The starting design is an antibody Fv set against the N-terminus and nearby helices of an acyl carrier protein from Pseudomonadaceae.

Target: MVDLVEMRESIAKILSIPVDKLHGETRLENSENWDSMARIGIVAMVFEQARVSVSGEEIERVITLQDLFDLIDGKIKDAA

Starting design: VH: EVTLKESGPALVKPTQTLTLTCTFSGFPLNGPALAIGWIRQPPGKALEWLANIGGDDKKYYNPSLKNRLTISKDTSKNQVVLTMTNMDPVDTATYYCARGKTNYFDVWGQGTMVTVSS VL: DIQMTQSPSSLSASVGDRVTITCLASEDIFSALAWYQQKPGKAPKLLIYAAKNLESGVPSRFSGSGSGTDYTLTISSLQPEDFATYYCQQDYTTTWTFGGGTKVEIK

The predicted pose of the binder on its target:
């Protein structure tokens, strides 16, 4: 089971934004901190917390927080 | 094929401890992405989540019941065990085990009816 | 703890009707919502995960929608085998809260 509350908090920390401003429809691509280092940090965090691998190309296609959660769910479904 | 089956007593007296076993097959219970959960349903009432245990041995309990619940696994036997202490007639329910995938329950056992009565 | 308010608690409908069931979360659950169908004497069956995704083998007349706190299960044309009780469940927090259920009965 994946702790989505913990994951959301980790993403907010990586992007240096308040967690209460991070909603499902929030466009991560519009964050001034959405750079290659942040994406690498998110990929590493996802592997640590969910034990699934997200490629650099896959994370680059993510637009919203909801898109990121959907991507992770798809990876877990494929791994099972 | 993924299957789960609940086993345990059909009748328990008030104050006794209930022990339920979920025997599963068709998948390895490993890593954080898969889990076994327990859900109960009193006759004619809604579903109530009780506890989950992940393949990484992370355990989660319903906060209103956490002092009464213990969940453990024996992966060599493909079993998950739920223990619930101090049973009361209001705990009369069908008890289900189910496989958790990500965070939702995709495969369920048939359930086992537990009656708590003197 | 997230509360899930499911409505209506019951409804009567005819074969062919469009049925809509709603689920309201007490706070944002980020589309971490599942829908289950339960027939009398049977275990629940997963219909929809992550608010909108159909589980394999589920007929296309079932659909899920919503975001934030407001979620909907729709049956576009009710069939005889769809008379059952439906439950939503939030899976965003580690408390896995179920809604109270909606019983769909034959009119």
């Amino acid at each position: 089971m994946v702790d989505l509350v913990e994951m959301r908090e980790s993403i907010a920390k990586i992007l240096s934004i308040p967690v209460d401003k991070l909603h499902g429809e929030t466009r991560l691509e519009n964050s001034e901190n959405w750079d290659s280092m942040a994406r690498i940090g998110i990929v590493a965090m996802v592997f640590e917390q969910a034990r699934v691998s997200v490629s650099g190309e896959e994370i680059e296609r993510v637009i919203t927080l909801q898109d990121l959660f959907d991507l992770i769910d798809g990876k877990i479904k494929d791994a099972a | 094929e993924v299957t789960l089956k609940e086993s345990g007593p059909a009748l328990v007296k008030p104050t006794q401890t209930l022990t339920l076993t979920c025997t599963f097959s068709g998948f390895p219970l490993n890593g954080p992405a898969l889990a076994i959960g327990w859900i109960r349903q009193p006759p004619g009432k809604a579903l109530e989540w009780l506890a989950n245990i992940g393949g990484d041995d992370k355990k989660y309990y319903n906060p209103s019941l956490k002092n009464r619940l213990t969940i453990s696994k024996d992966t060599s036997k493909n079993q998950v065990v739920l223990t619930m202490t101090n049973m009361d007639p209001v705990d009369t329910a069908t008890y289900y085990c189910a496989r958790g995938k990500t965070n939702y329950f995709d495969v369920w056992g048939q359930g086992t009816m537990v009656t708590v009565s003197s | 703890d997230i509360q899930m308010t499911q409505s209506p608690s019951s409804l009567s409908a005819s074969v062919g009707d469009r049925v809509t069931i709603t689920c309201l979360a007490s706070e944002d659950i980020f589309s971490a919502l599942a829908w289950y169908q339960q027939k009398p004497g049977k275990a629940p069956k997963l219909l929809i995960y992550a608010a909108k995704n159909l589980e394999s083998g589920v007929p296309s007349r079932f659909s899920g929608s919503g975001s934030g706190t407001d979620y909907t299960l729709t049956i576009s044309s009710l069939q005889p085998e769809d008379f059952a009780t439906y439950y939503c469940q939030q899976d965003y927090t580690t408390t896995w809260t179920f809604g109270g259920g909606t019983k769909v009965e034959i009119k």

All structures and binding effects described here are computed, with no measurement behind them. H: and L: mark the antibody's heavy and light chains, each numbered sequentially, and residues without a prefix belong to the target.

Both chains gather around target Met1. In CDR-H3, H:Thr102 and H:Asn103 hydrogen-bond to the backbone of Val2, and the loop also meets the helix carrying Asp73, Ile76 and Lys77. On the light-chain side, L:Tyr92 lies against Leu4 and Val5, while L:Phe30 covers a patch that includes Arg8, His23, Leu65 and Phe69.

## Design 1: L:S31Y

L:Ser31 in CDR-L1 only grazes target Gln66. With tyrosine in its place, predicted affinity is lower. The variant has no reliable pose, so crowding by the large ring is only a guess. The starting sequence remains the working design.

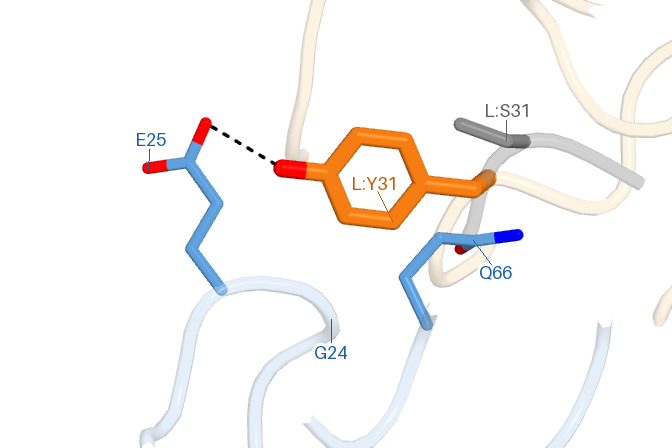
L:S31Y is shown with target Gly24, Glu25 and Gln66, with the old side chain in gray, the new one in orange and target residues in blue. Here and below, any dashes link polar atoms that lie close in one sampled model; the text goes by what most predictions agree on, which may be fewer bonds.

## Design 2: H:P32A

H:Pro32 in CDR-H1 rests on target Ala50 and Arg51, and its backbone hydrogen-bonds to that of Met1. The modelled interface deteriorates with alanine. The new contacts are uncertain, but proline's ring may supply packing and loop rigidity that a methyl group cannot.

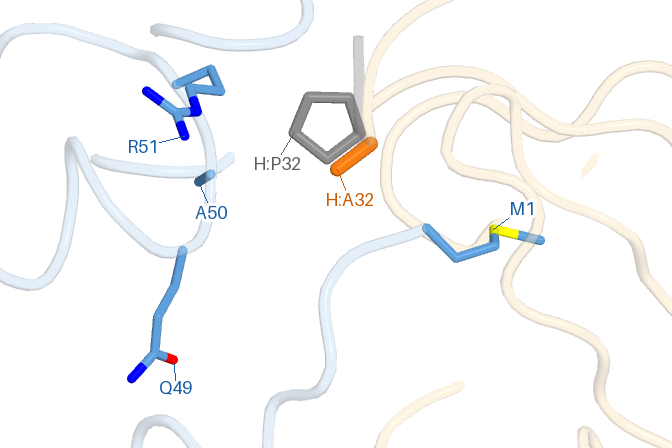
H:P32A is shown with target Met1, Gln49, Ala50 and Arg51.

## Design 3: H:K101D

H:Lys101 in CDR-H3 lies against target Lys77 and Ala80. Reversing its charge with aspartate is expected to reduce affinity sharply. No dependable pose emerges. Since an acid near Lys77 might have seemed attractive, the result suggests that the nonpolar part of the side chain matters more here than charge pairing.

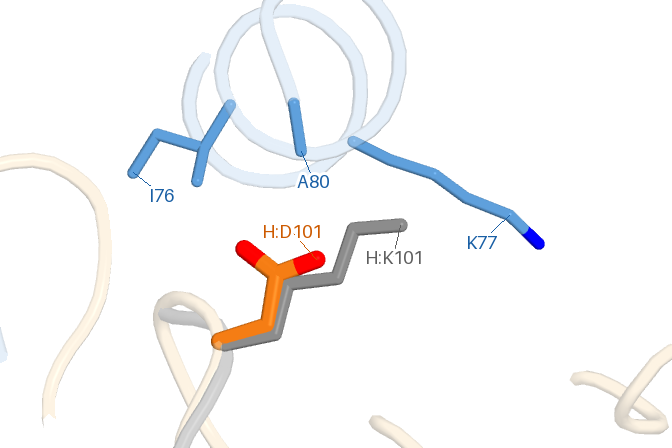
H:K101D is laid onto the earlier design's pose, beside target Ile76, Lys77 and Ala80.

## Design 4: H:P32I

Isoleucine replaces H:Pro32, the residue touching target Met1, Ala50 and Arg51. Predicted affinity is lower than for the working design. The variant cannot be placed with confidence, but hydrophobic bulk apparently does not substitute for proline's shape.

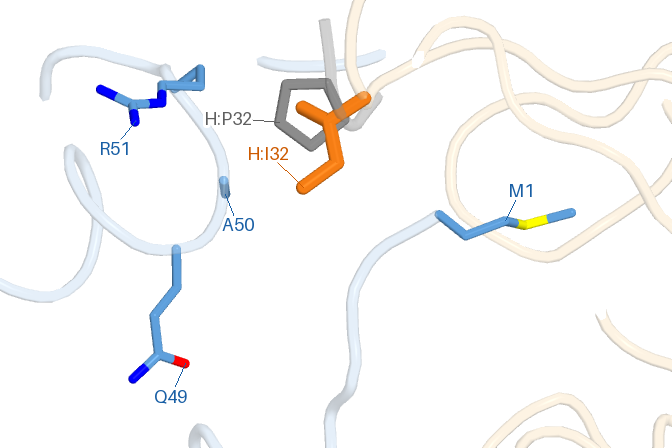
H:P32I appears beside target Met1, Gln49, Ala50 and Arg51.

## Design 5: H:K101V

This mutation exchanges H:Lys101, which contacts target Lys77 and Ala80, for a short, branched hydrocarbon. The modelled interface improves greatly, and H:K101V enters the working design.

Valine still packs against Lys77. It probably offers a nonpolar surface to that residue's carbon chain without bringing another positive charge close. Together with the aspartate result, this points to a site that prefers a compact, uncharged side chain.

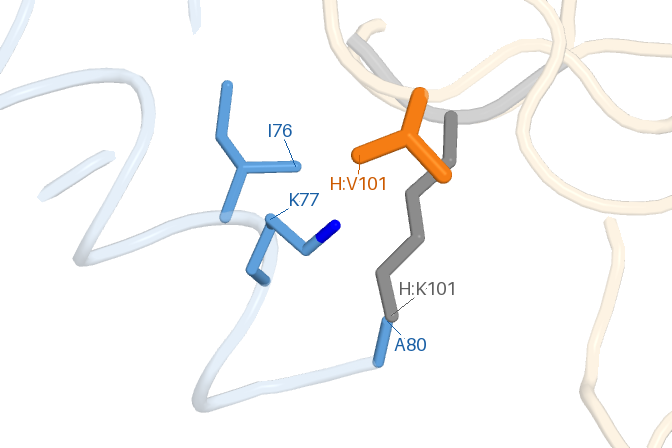
H:K101V is shown with target Ile76, Lys77 and Ala80.

## Design 6: H:P32F

Phenylalanine takes the place of H:Pro32, which bonds to the target Met1 backbone and leans on Ala50 and Arg51. The mutation is expected to reduce affinity.

The aromatic ring only brushes Ala50 and Arg51, and the backbone bond to Met1 shifts to H:Ala33. With small, branched and aromatic replacements all falling short, proline's constrained geometry is the likely asset.

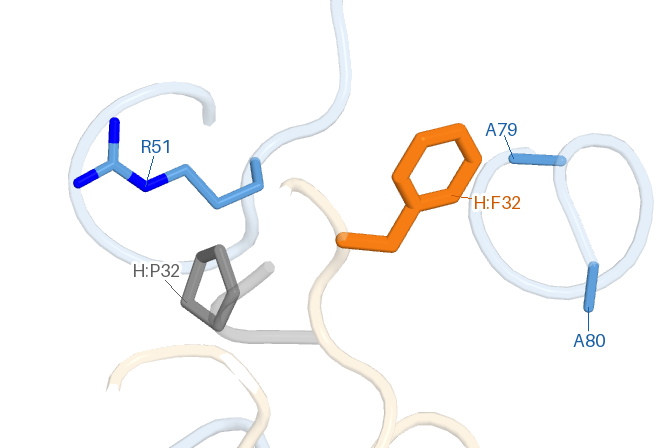
H:P32F is shown with the old binder laid onto the new pose, near target Arg51, Ala79 and Ala80.

## Design 7: L:S31N

L:Ser31, in marginal contact with target Gln66, becomes asparagine. Predicted affinity is essentially unchanged, and serine stays. The amide hydrogen-bonds to Gln66, but H:Tyr104 loses its hydrogen bond and packing with Asp73. The gain and the loss may cancel.

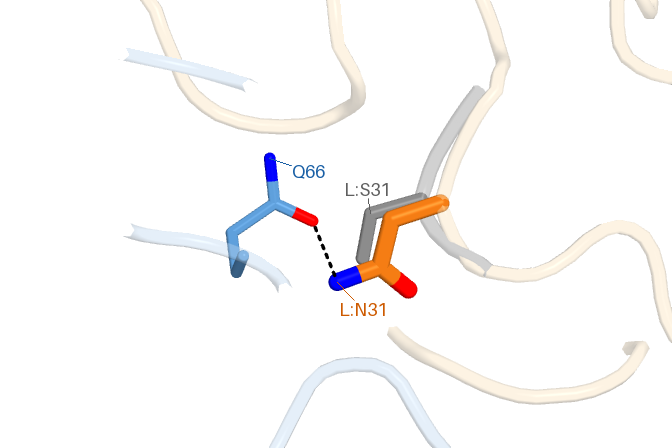
L:S31N appears beside target Gln66.

## Design 8: L:Y92T

L:Tyr92 in CDR-L3 spans target Leu4, Val5 and Arg8 and hydrogen-bonds to the arginine. With threonine here, the modelled interface deteriorates.

Threonine scarcely reaches Leu4 and Val5. Although L:Tyr49 gains contact with Lys77, H:Thr102 loses its backbone bond to Val2 and H:Tyr104 lets go of Asp73. The tyrosine's reach may therefore help seat the heavy chain as well.

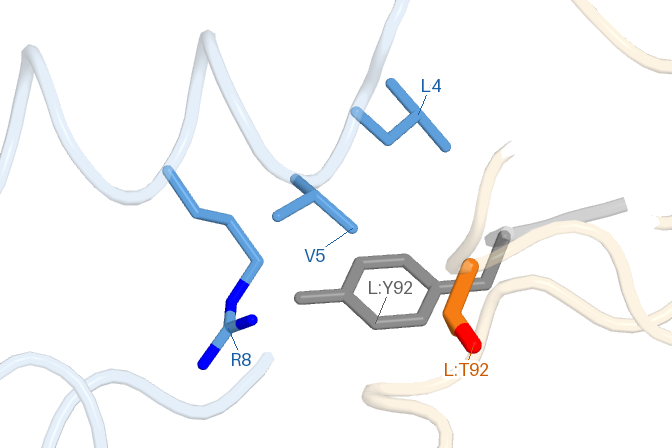
L:Y92T is shown with target Leu4, Val5 and Arg8.

## Design 9: L:F30N

In the working design, L:Phe30 of CDR-L1 sits against target Arg8 and His23. Asparagine gives a lower predicted affinity. It keeps the Arg8 contact but loses His23, and the bond from H:Tyr104 to Asp73 also disappears. A small polar group probably covers this patch less well than a phenyl ring.

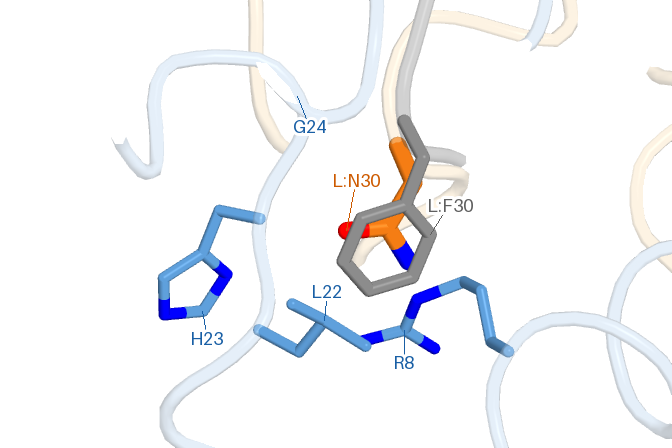
L:F30N is shown with target Arg8, Leu22, His23 and Gly24.

## Design 10: L:D91G

L:Asp91 in CDR-L3 makes only glancing contact with target Leu4. Removing its side chain is expected to enhance affinity, and L:D91G joins H:K101V in the working design.

Glycine touches Leu4 just as lightly. Elsewhere, L:Tyr49 gains packing on Lys77 and L:Thr94 on Asp3, while H:Asn103 loses its bond to the Val2 backbone. The local contacts do not explain the gain. It may come from removing a poorly satisfied charge or from letting the loop relax.

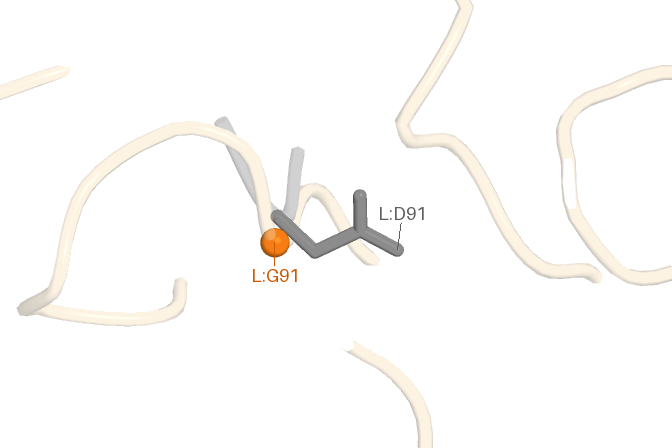
L:D91G is shown with no target residue close enough to be drawn.

## Design 11: L:F30W

Tryptophan enlarges the ring of L:Phe30, which meets target Arg8 and His23. The modelled interface deteriorates.

The indole keeps both contacts and adds Leu22. L:Asn53 gains a hydrogen bond to Asp70, while L:Tyr49 parts from Lys77. These changes offer no clear cause, though the asparagine and tryptophan results together suggest a patch sized for phenylalanine.

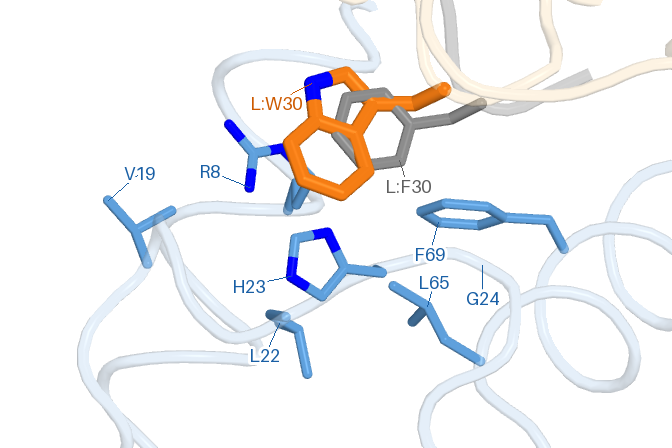
L:F30W appears among target residues including Arg8, Leu22, His23, Leu65 and Phe69.

## Design 12: L:T94L

L:Thr94 in CDR-L3 rests against target Met1 and Asp3. Leucine leaves predicted affinity about level, so threonine is retained. The larger side chain touches the same residues, and its extra hydrocarbon presumably finds little more to cover.

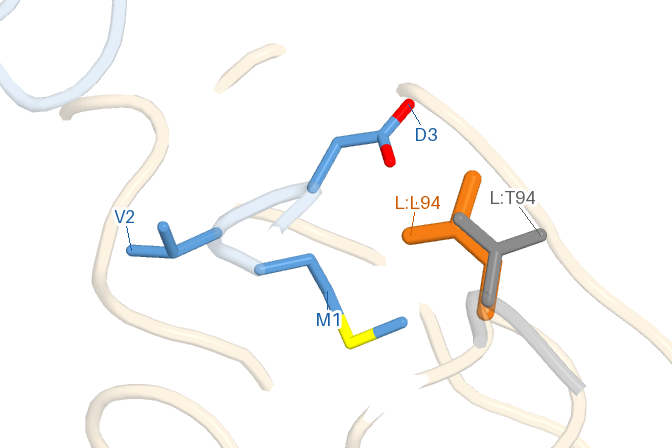
L:T94L is shown with target Met1, Val2 and Asp3.

## Design 13: L:Y92K

Lysine replaces L:Tyr92, which covers target Leu4 and Val5 and hydrogen-bonds to Arg8. Predicted affinity is lower. Lysine merely skims Asp3, Leu4 and Val5, and the Arg8 bond is gone. Like threonine, it lacks the broad ring and distant hydroxyl that seem to suit this helix.

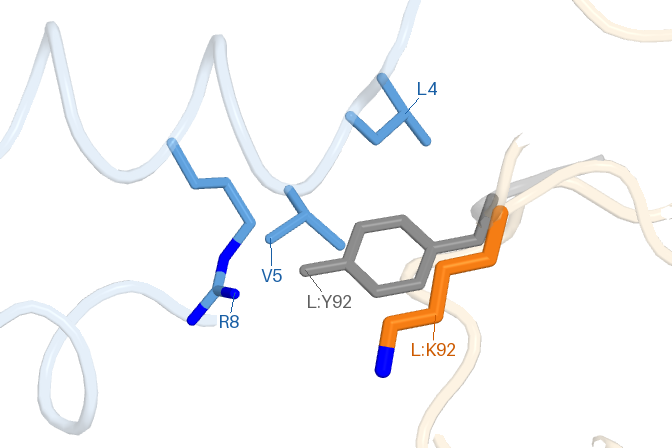
L:Y92K appears beside target Leu4, Val5 and Arg8.

## Design 14: H:T102S

H:Thr102 pairs backbones with target Val2, hydrogen-bonds to Asp73 and packs against Val2 and Ile76. Serine removes just a methyl group. Predicted affinity is much higher, and the working design takes on H:T102S.

Serine keeps the hydrogen bonds and the Ile76 contact. H:Leu34 gains a backbone bond to Met1 and H:Asn103 regains its bond to Val2, although L:Tyr49 loses contact with Asp73. Without the methyl, the target's N-terminus can plausibly settle closer to the heavy-chain loops.

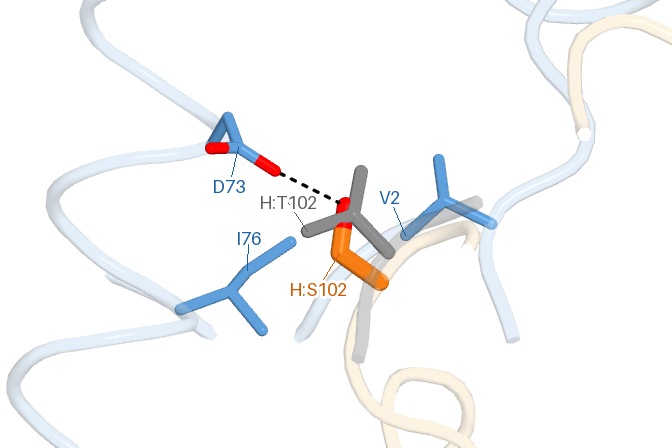
H:T102S is shown with target Val2, Asp73 and Ile76.

## Design 15: H:S102G

Glycine strips the side chain from H:Ser102, a residue bonded to target Val2 and Asp73 and touching Ile76. The expected effect on affinity is negligible, and serine is kept.

Glycine has only faint contact with Met1, Val2 and Ile76, and H:Tyr104 loses its packing on Asp73 and Lys77. The contacts do not account for the neutral outcome. Smallness may matter more here than the hydroxyl.

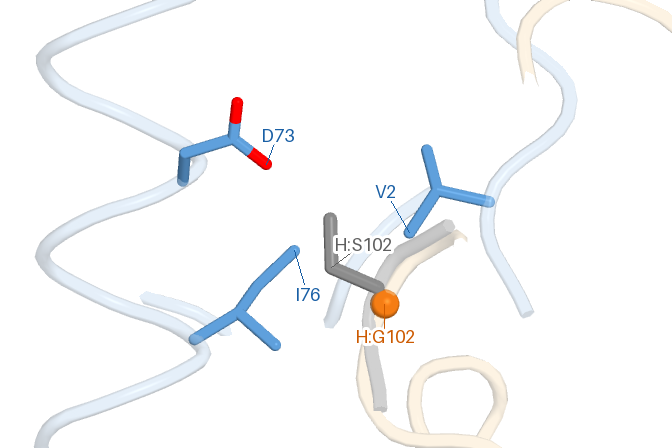
H:S102G appears beside target Val2, Asp73 and Ile76.

## What the predictions favor

The best design of the series carries H:K101V/H:T102S/L:D91G. Its predicted affinity is far higher than that of the start, and its interface is modelled with confidence.

Final design: VH: EVTLKESGPALVKPTQTLTLTCTFSGFPLNGPALAIGWIRQPPGKALEWLANIGGDDKKYYNPSLKNRLTISKDTSKNQVVLTMTNMDPVDTATYYCARGVSNYFDVWGQGTMVTVSS VL: DIQMTQSPSSLSASVGDRVTITCLASEDIFSALAWYQQKPGKAPKLLIYAAKNLESGVPSRFSGSGSGTDYTLTISSLQPEDFATYYCQQGYTTTWTFGGGTKVEIK

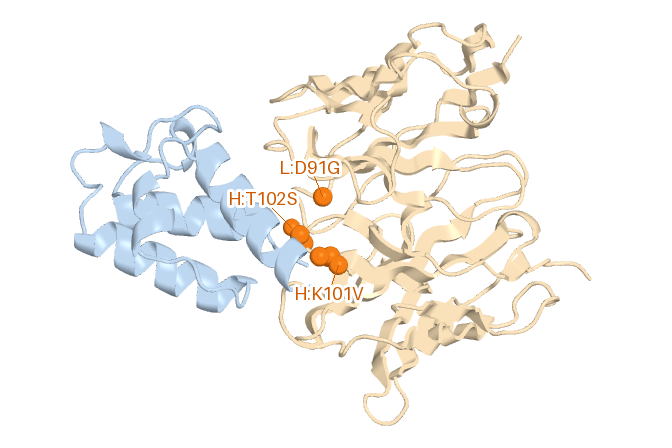
The whole final complex is shown with the target in pale blue, the binder in pale orange and the side chains that differ from the start as orange spheres.

The predictions favor a binder that holds the target's N-terminus by its backbone, with H:Pro32, H:Ala33 and H:Leu34 bonding to Met1, and H:Ser102 and H:Asn103 to Val2. Proline is preferred at H:32, and H:102 does best with a very small residue, serine or glycine.

Along the helix bearing Ile76 and Lys77, they favor a compact hydrophobe at H:101 over lysine or aspartate. In the final model, the charge of Lys77 is met instead by H:Asp106 and L:Glu55, while H:Tyr104 bonds to Asp73.

On the light chain, they favor phenylalanine at L:30 and tyrosine at L:92 around target Arg8, with glycine over aspartate at L:91. Asparagine at L:31 and leucine at L:94 are tolerated without predicted benefit. The predictions argue against tyrosine at L:31, a larger ring at L:30, and trading either L:Phe30 or L:Tyr92 for a non-aromatic polar side chain.